Q: How does a binder grip a surface where greasy leucine and isoleucine side chains lie among charged and polar ones? That is the problem at this site, mostly strands and loops, on single-stranded DNA-binding protein from Francisella sp. SYW-9.

The target is: MSTLNRLTLIGRLGQDPEVKTTEKGLKIANFSIATNGGSKDNPTTTWHRLTVFDKSAEFVEQYYHKGDLVLVDGELENRAYNDKDGNKKYQLQIKVRRTQPLSSARSTNNSDNIPTMEDLNTVDDIAY

The starting nanobody is: EVQLVESGGGLVQAGGSLRLSCVASGIIIRLETMAWYRQPPGNERDWVATIIDSTPVYADSVKGRFTVSRDNAKNTLYLQMNSLEPEDTATYYCWDFNNQIWGQGTLVTVSS

Co-folded model of the target and the binder:
């Protein structure tokens, strides 16, 4: 029996992506998007942590900004880390497979076409 | 390889309606997420609507006037545009998220 781990979200960035480069030269971009849910009388906002790698990280570094509406497709991960006291903790995040800008919060872009991510690579080489 | 061909554009008077089609051909695998974008003359390409499986999402500027739908048997995405305004004048592009492919576009002109 095969398993499925796939999710798709449309949401707005809470802040500009944070980009890092590993010792091996791999780019990693992190950002969060908000989705709205709940009921008319009790609305909620859910924040999702996203991680994007390599060429996709370059794309989001260049094109994604706070307030932008974006589409992401990826898989859910429960990433382990150690807190300040050395205790092992887990944080839900989404490993992004593909993403697409939908609308910009900024009106400063020229009349260029909306960029696409033709070569959204899965990050096969990064262990979590 | 997937190819997308839009059709149905043309000249229409303000207040009118038009239905755009986007036919996908070739070796088609997983057309789960498709979208419509538009590029007004001299401006950036703007997002119009996305359909994920059977669930549509719309830009605020077209919500209530435009309806995206699909016919999986024909591998066709539709955009029904009602209550058209001159500001809807643009070249409309179909886009497939999974294959990262754009169509050629179809021009819609809305006269006042």
């Amino acid at each position: 029996m095969s398993t499925l781990n796939r999710l798709t979200l449309i949401g707005r960035l809470g802040q500009d992506p944070e980009v890092k480069t590993t010792e091996k030269g791999l780019k990693i971009a992190n950002f969060s998007i908000a989705t709205n849910g709940g009921s008319k009388d009790n609305p909620t906002t859910t924040w999702h942590r996203l991680t994007v790698f390599d060429k996709s990280a370059e794309f989001v570094e260049q094109y994604y900004h706070k307030g932008d509406l974006v589409l992401v497709d990826g898989e859910l991960e429960n990433r382990a880390y150690n807190d300040k006291d050395g205790n092992k903790k887990y944080q839900l995040q989404i490993k992004v497979r593909r993403t697409q800008p939908l609308s910009s919060a900024r009106s400063t872009n020229n009349s260029d076409n909306i960029p696409t991510m033709e070569d959204l690579n899965t990050v096969d080489d990064i262990a979590y | 390889e997937v190819q997308l061909v839009e059709s149905g554009g043309g000249l229409v008077q303000a207040g009118g309606s038009l239905r755009l089609s986007c036919v996908a051909s070739g070796i088609i695998i997983r057309l789960e997420t498709m979208a419509w974008y538009r590029q007004p003359p001299g401006n950036e390409r703007d997002w119009v609507a996305t359909i994920i499986d059977s669930t549509p999402v719309y830009a605020d500027s077209v919500k209530g006037r435009f309806t995206v739908s699909r016919d999986n048997a024909k591998n066709t995405l539709y955009l029904q545009m009602n209550s058209l305004e001159p500001e809807d004048t643009a070249t409309y592009y179909c886009w497939d998220f999974n294959n990262q492919i754009w169509g050629q576009g179809t021009l819609v002109t809305v006269s006042s």

A: It has to cover the nonpolar groups while leaving the polar ones water or a partner. The structures and binding effects discussed here are model predictions, and experiments might show something different. Numbering runs sequentially along each chain, without an antibody scheme.

Q: With Thr50Ile and Ile52Val in CDR2 and Asn98Trp in CDR3, is the binder predicted to become less sticky?

A: No, stickier, and this becomes the best design so far. Ile50 rests against target Leu102, which threonine only grazes, while Val52 keeps target Thr8 but loses Ile10. Asn98 just brushes target Arg98, whereas Trp98 lies against target Arg6, Asp73 and Arg98 and makes a backbone hydrogen bond to the last. Extra buried surface may help, though no single change can take the credit.

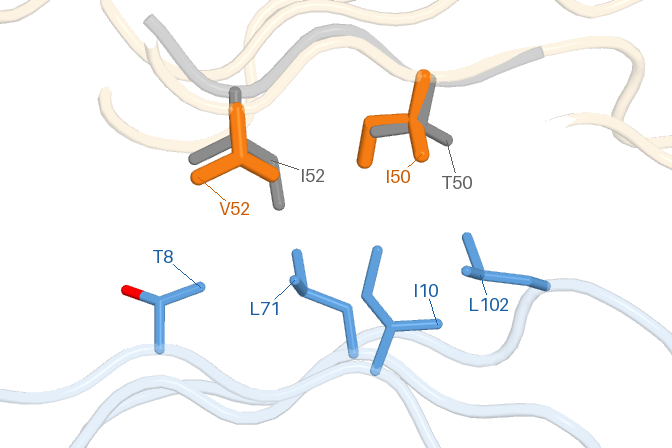
Ile52Val and Thr50Ile are shown with old side chains in gray, new ones in orange, and target Thr8, Ile10, Leu71 and Leu102 in blue. Here and below, any dashes link polar atoms that lie close in one sampled model; some don't hold up in repeat predictions, and the text doesn't count them.

Q: Is predicted binding lower or higher after Ile50Asn, Phe97Gln and Trp98Lys?

A: Much lower. Three nonpolar side chains turn polar, including CDR3's Phe97, which spans target Leu71, Asp73 and Arg98 through Gln100. No reliable binding arrangement emerges, so blaming lost nonpolar contact is an inference.

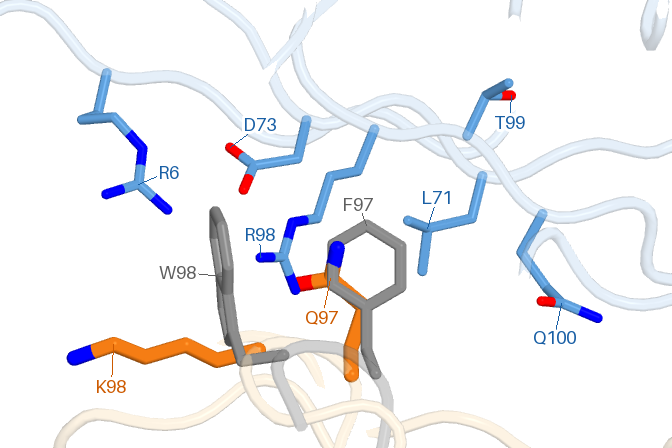
Phe97Gln and Trp98Lys appear with target Arg6, Leu71, Asp73 and Arg98.

Q: Weaker or stronger in the predictions: the binder with Glu32Ser in CDR1?

A: Far weaker. Glu32 forms a salt bridge with target Arg6, which short, neutral serine cannot replace. That may be why the variant has no dependable placement.

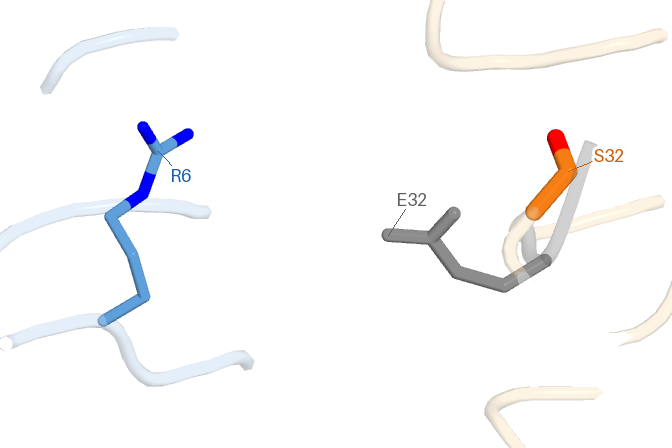
Glu32Ser is shown with target Arg6.

Q: Would dropping the variant with Thr33Tyr, Val57Trp and Trp95Thr mean missing a better binder?

A: No, predicted binding falls steeply. Beforehand, Thr33 in CDR1 grazes target Leu71, Val57 in CDR2 meets target Ile10, and framework Trp95 meets target Gln100. Two positions gain bulk and one loses it, but the complex is too uncertain to show which matters.

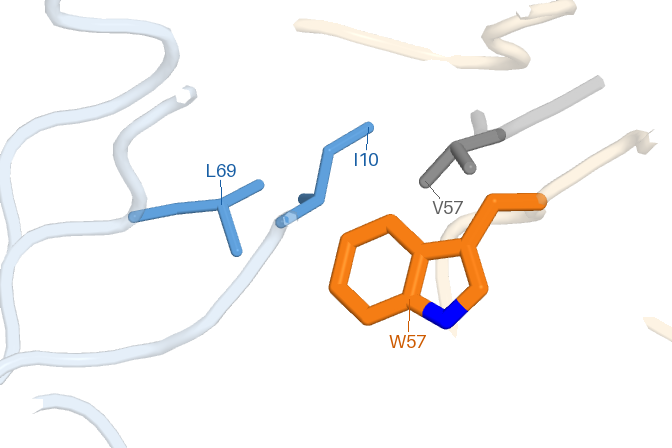
Val57Trp appears with target Ile10 and Leu69.

Q: What would you anticipate from Phe97Ile?

A: A large predicted improvement, making this the best design so far. Isoleucine keeps only target Leu71 and Gln100 of the ring's partners, and the binder shifts. Framework Tyr37 trades its hydrogen bond to target Gln100 for one to the Leu102 backbone and gains contact with target Ile114, while binder Glu44 hydrogen-bonds to target Thr108. The smaller side chain may let the whole binder seat better.

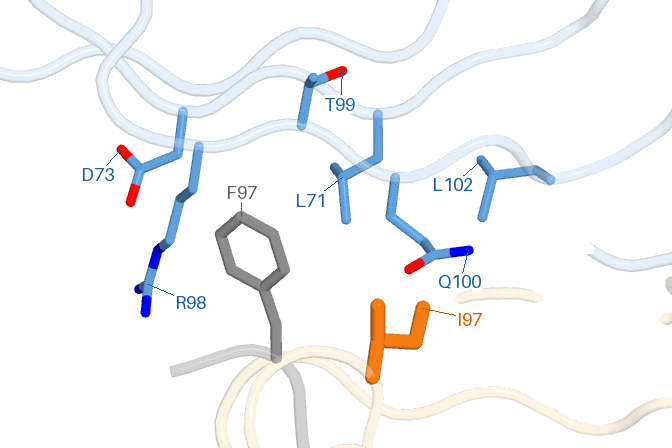
Phe97Ile is shown with target Leu71, Asp73, Arg98, Gln100 and Leu102.

Q: Do Thr33Asp, Ile50Leu and Ile97Met together raise, lower or preserve predicted binding?

A: They lower it greatly, leaving no trustworthy complex. In the best design so far, Ile50 touches target Ile10 and Leu102, and Ile97 touches target Leu71 and Gln100. Reshaping both while putting a charge near Leu71 may spoil that fit.

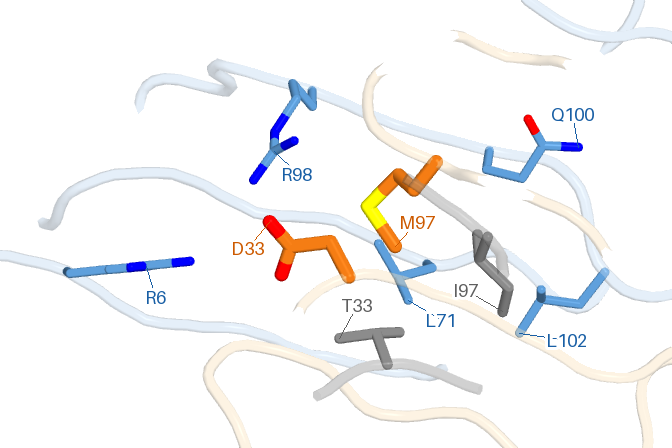
Ile97Met and Thr33Asp appear with target Arg6, Leu71, Arg98 and Gln100.

Q: Does Ile97Tyr make the modelled binder less sticky?

A: Yes, much less. Tyrosine keeps target Leu71 and Gln100 and adds Arg98, with a backbone hydrogen bond. But the binder moves, losing the hydrogen bonds from its Glu44 and Asp46 to target Thr108 and Ser103. The local gain seems to cost more elsewhere.

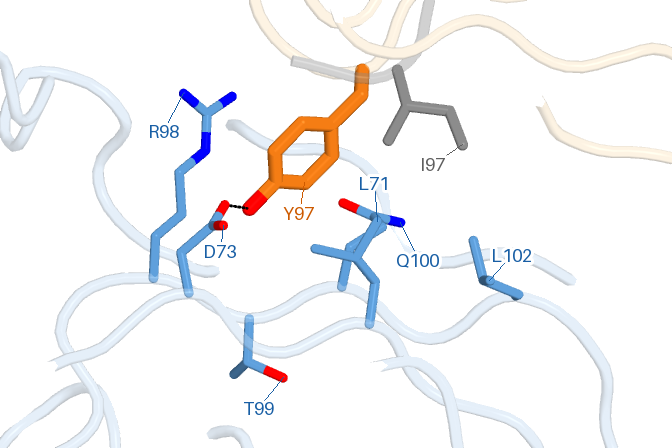
Ile97Tyr is shown with target Leu71, Arg98 and Gln100.

Q: Is computed binding lower or higher after Ile97Leu?

A: Far lower. Leucine keeps target Leu71 but exchanges Gln100 for Asp73 and Arg98. The binder shifts, losing hydrogen bonds to target Ser103 and the Leu102 backbone. Since leucine and isoleucine are isomers, the position of the branch probably matters as well as size.

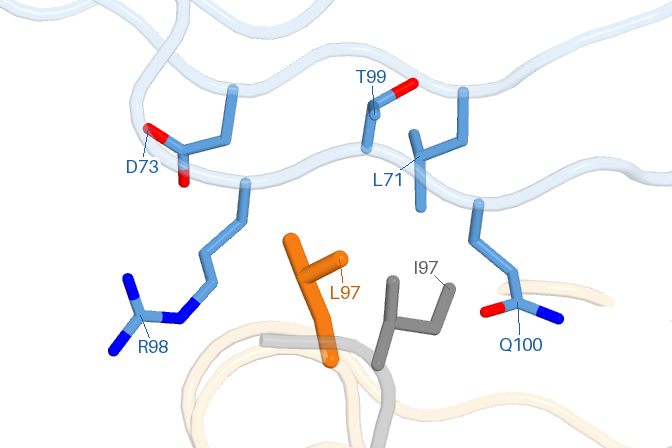
Ile97Leu appears with target Leu71, Asp73, Arg98 and Gln100, the old binder overlaid on the new pose.

Q: Weaker or stronger: the binder with Ile28Asn, Ile29Val and Ile50Thr?

A: Much weaker, by prediction, with no clear way to dock. The two CDR1 isoleucines have no lasting target contact, while Ile50 covers target Ile10 and Leu102. Losing that cover is a plausible cause, but so is an altered CDR1 shape.

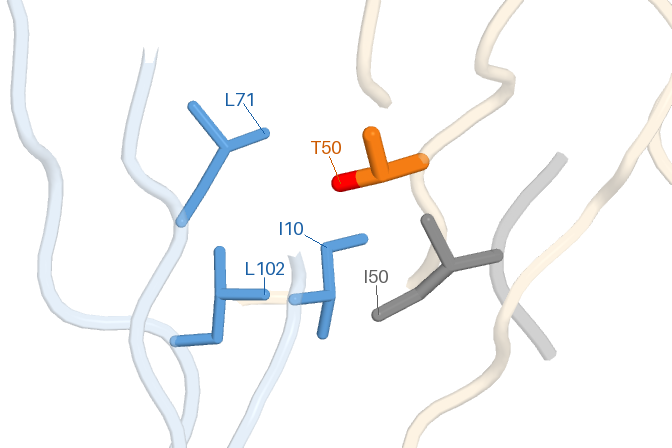
Ile50Thr is shown with target Ile10, Leu71 and Leu102.

Q: If I skip the variant with Ile50Leu, Trp98Arg and Gln100Asp, do I miss a better binder?

A: No, expected binding drops sharply. In the best design so far, Trp98 spreads over target Leu71, Asp73 and Arg98 through Gln100, and the binder's Gln100 hydrogen-bonds to the target's Gln100. Two new charges may disrupt this area, though the variant's contacts cannot be assigned.

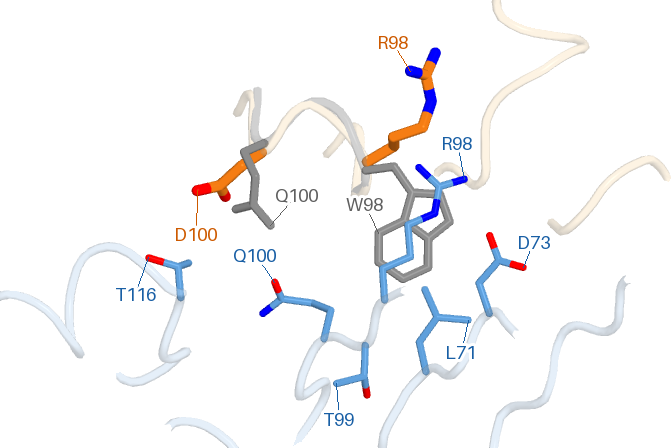
Trp98Arg and Gln100Asp are overlaid on the earlier design's pose, with target Asp73, Arg98, Gln100 and Thr116.

Q: What do you expect from Pro56Thr, Asn99Arg and Gln100His?

A: A predicted improvement, and all three carry forward into the best design so far. In CDR3, His100 gives up the hydrogen bond to target Gln100, keeps target Thr116 and adds Glu118. Binder positions 56 and 99 make no lasting contact before or after. Histidine is thus a tempting explanation, but its effect is not isolated.

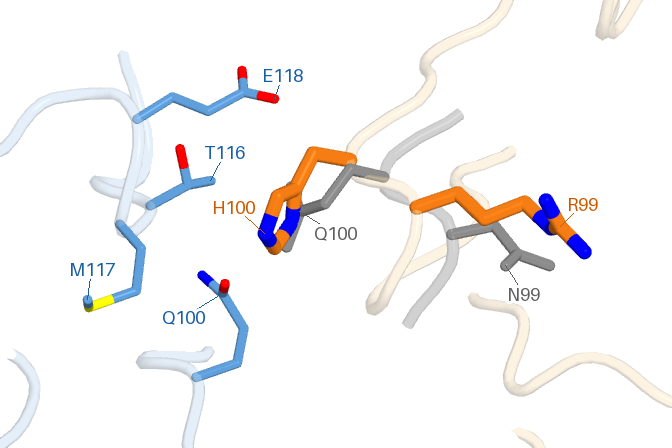
Gln100His and Asn99Arg appear with target Gln100, Thr116, Met117 and Glu118.

Q: Does Val52Gly raise, lower or preserve modelled binding?

A: It lowers it. Glycine has no side chain to replace valine against target Thr8, and binder His100 also loses target Glu118. Added flexibility in CDR2 might contribute.

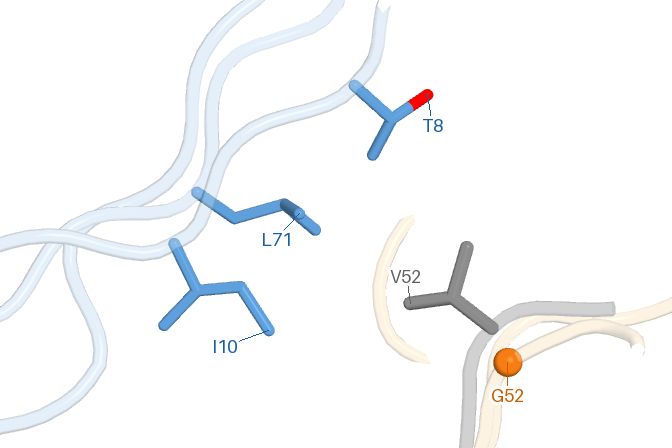
Val52Gly is shown with target Thr8, Ile10 and Leu71.

Q: With Thr33Leu, is the binder expected to be less sticky?

A: Yes, less sticky. Leucine settles against target Leu71, which threonine hardly reaches. That looks like a good nonpolar match, so the contacts do not explain the decline.

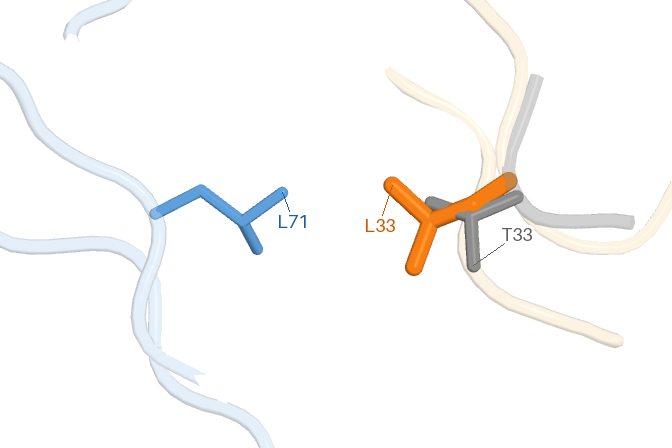
Thr33Leu appears with target Leu71.

Q: Is predicted binding lower or higher after Trp98Glu?

A: Much lower. Glutamate forms a salt bridge with target Arg98, but the ring's broad coverage disappears, and binder Ile97 loses target Leu71. One charge pair apparently cannot replace that buried surface.

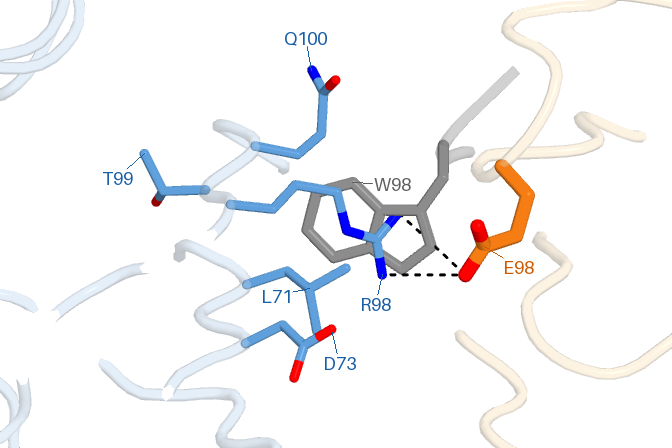
Trp98Glu is shown with target Leu71, Asp73, Arg98, Thr99 and Gln100.

Q: Weaker or stronger, as modelled: Thr33His with Val52Pro and Ile97Met?

A: Far weaker. His33 loses threonine's faint touch on target Leu71, Pro52 only skims target Thr8 and its neighbours, and Met97 keeps target Leu71 without Gln100. Binder Trp98 also loses target Asp73. The fit seems to loosen in several places at once.

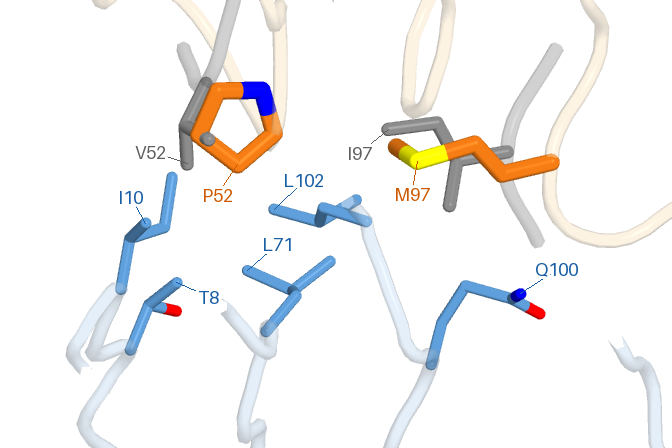
Ile97Met and Val52Pro appear with target Thr8, Ile10, Leu71 and Gln100.

Q: Would leaving out Trp98Arg mean missing a better binder?

A: No, computed binding declines greatly. In place of the ring's wide contact, arginine makes a salt bridge with target Asp73 but sits near the positive target Arg6. The binder shifts and loses its hydrogen bonds to target Leu102 and Ser103. With opposite charges this close on the target, attracting one risks repelling the other.

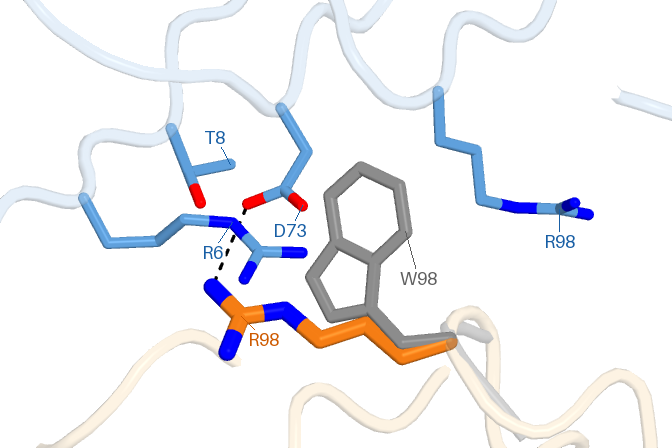
Trp98Arg is shown with target Arg6, Thr8, Asp73 and Arg98, the old binder overlaid on the new pose.

Q: What would you anticipate from Ile50Thr, Trp98Asn and His100Gln?

A: A large predicted decline. These restore three starting residues, removing side chains that cover target Ile10 and Leu102, the patch around Arg98, and Thr116 and Glu118. No convincing complex remains, suggesting that binder Ile97 needs support from at least some of them.

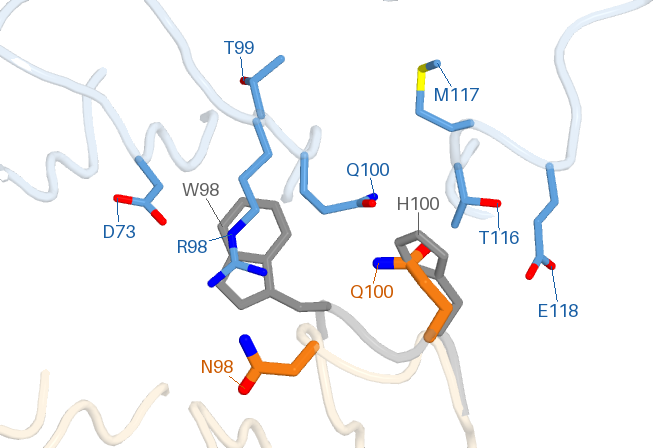
Trp98Asn and His100Gln are overlaid on the earlier design's pose, with target Asp73, Arg98, Thr116 and Glu118.

Q: Does Trp98Asn alone raise, lower or preserve predicted binding?

A: It lowers it. Asparagine merely brushes target Arg98, while binder Ile97 and His100 lose target Leu71 and Glu118, respectively. The decline is milder than with glutamate or arginine, so losing the ring seems costly and adding a charge costlier still.

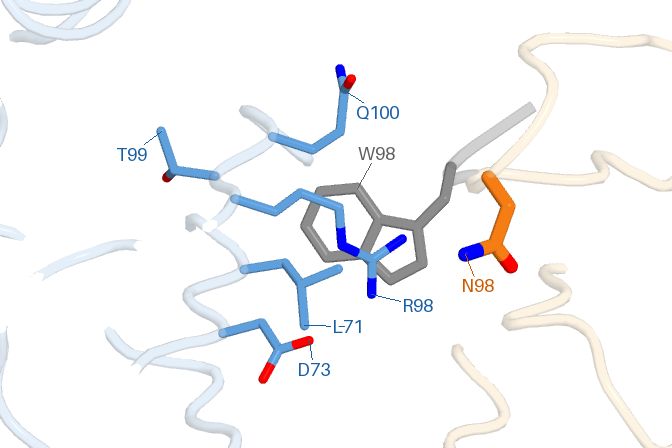
Trp98Asn appears with target Leu71, Asp73, Arg98, Thr99 and Gln100.

Q: Now that the binder has Thr56, Arg99 and His100, does Ile97Tyr make it less sticky?

A: Yes, far less in the predictions. Tyrosine again adds target Arg98 to isoleucine's contacts, and now hydrogen-bonds to target Asp73 too. Yet the binder shifts, so Tyr37 loses target Leu102 and Ile114, and Asp46 loses target Ser103. The ring again appears to unseat the framework.

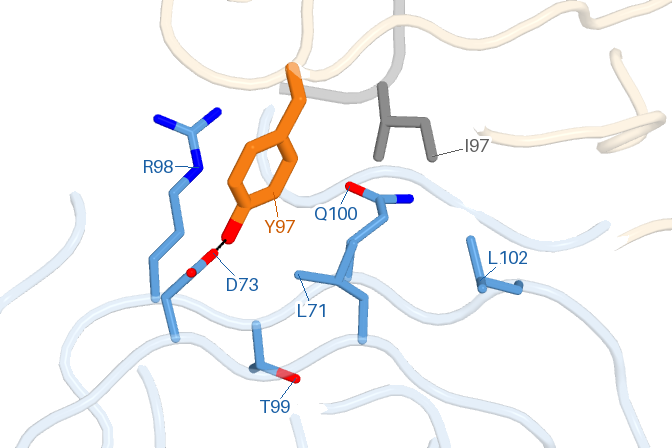
Ile97Tyr is shown with target Leu71, Asp73, Arg98, Gln100 and Leu102.

Q: Which design comes out best overall?

A: The one carrying Thr50Ile, Ile52Val, Pro56Thr, Phe97Ile, Asn98Trp, Asn99Arg and Gln100His. It is predicted to bind far better than the start, with a confidently modelled interface.

Its sequence is: EVQLVESGGGLVQAGGSLRLSCVASGIIIRLETMAWYRQPPGNERDWVAIIVDSTTVYADSVKGRFTVSRDNAKNTLYLQMNSLEPEDTATYYCWDIWRHIWGQGTLVTVSS

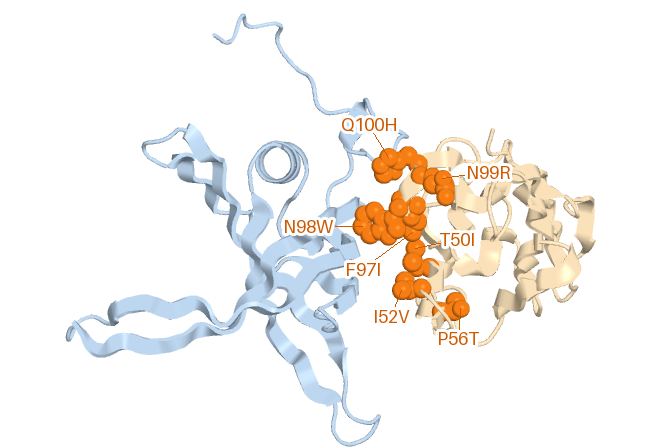
The whole final complex shows the target in pale blue, the binder in pale orange, and side chains that differ from the start as orange spheres.

Q: So what does this target want from a binder?

A: The predictions favor a compact, beta-branched isoleucine at binder position 97, against target Leu71 and Gln100, beside a broad, uncharged tryptophan at 98 that also covers target Asp73, Arg98 and Thr99. They favor a small nonpolar Val52 on target Thr8. Ile50 on target Ile10 and Leu102, and His100 on target Thr116 and Glu118, also appear suitable, though their evidence comes only from combined changes.

The framework shares the load. Tyr37 and Asp46 hydrogen-bond to the target's Leu102 backbone and Ser103, Trp47 covers target Leu69, and Trp95 and Trp102 meet target Ile114. Binder Glu32 looks worth keeping, although its salt bridge is not among the final contacts.

The predictions disfavor phenylalanine, tyrosine or leucine at binder position 97, either charge or asparagine at 98, glycine at 52 and leucine at 33. Above all, they favor side chains that keep the whole binder seated over an extra local hydrogen bond or salt bridge.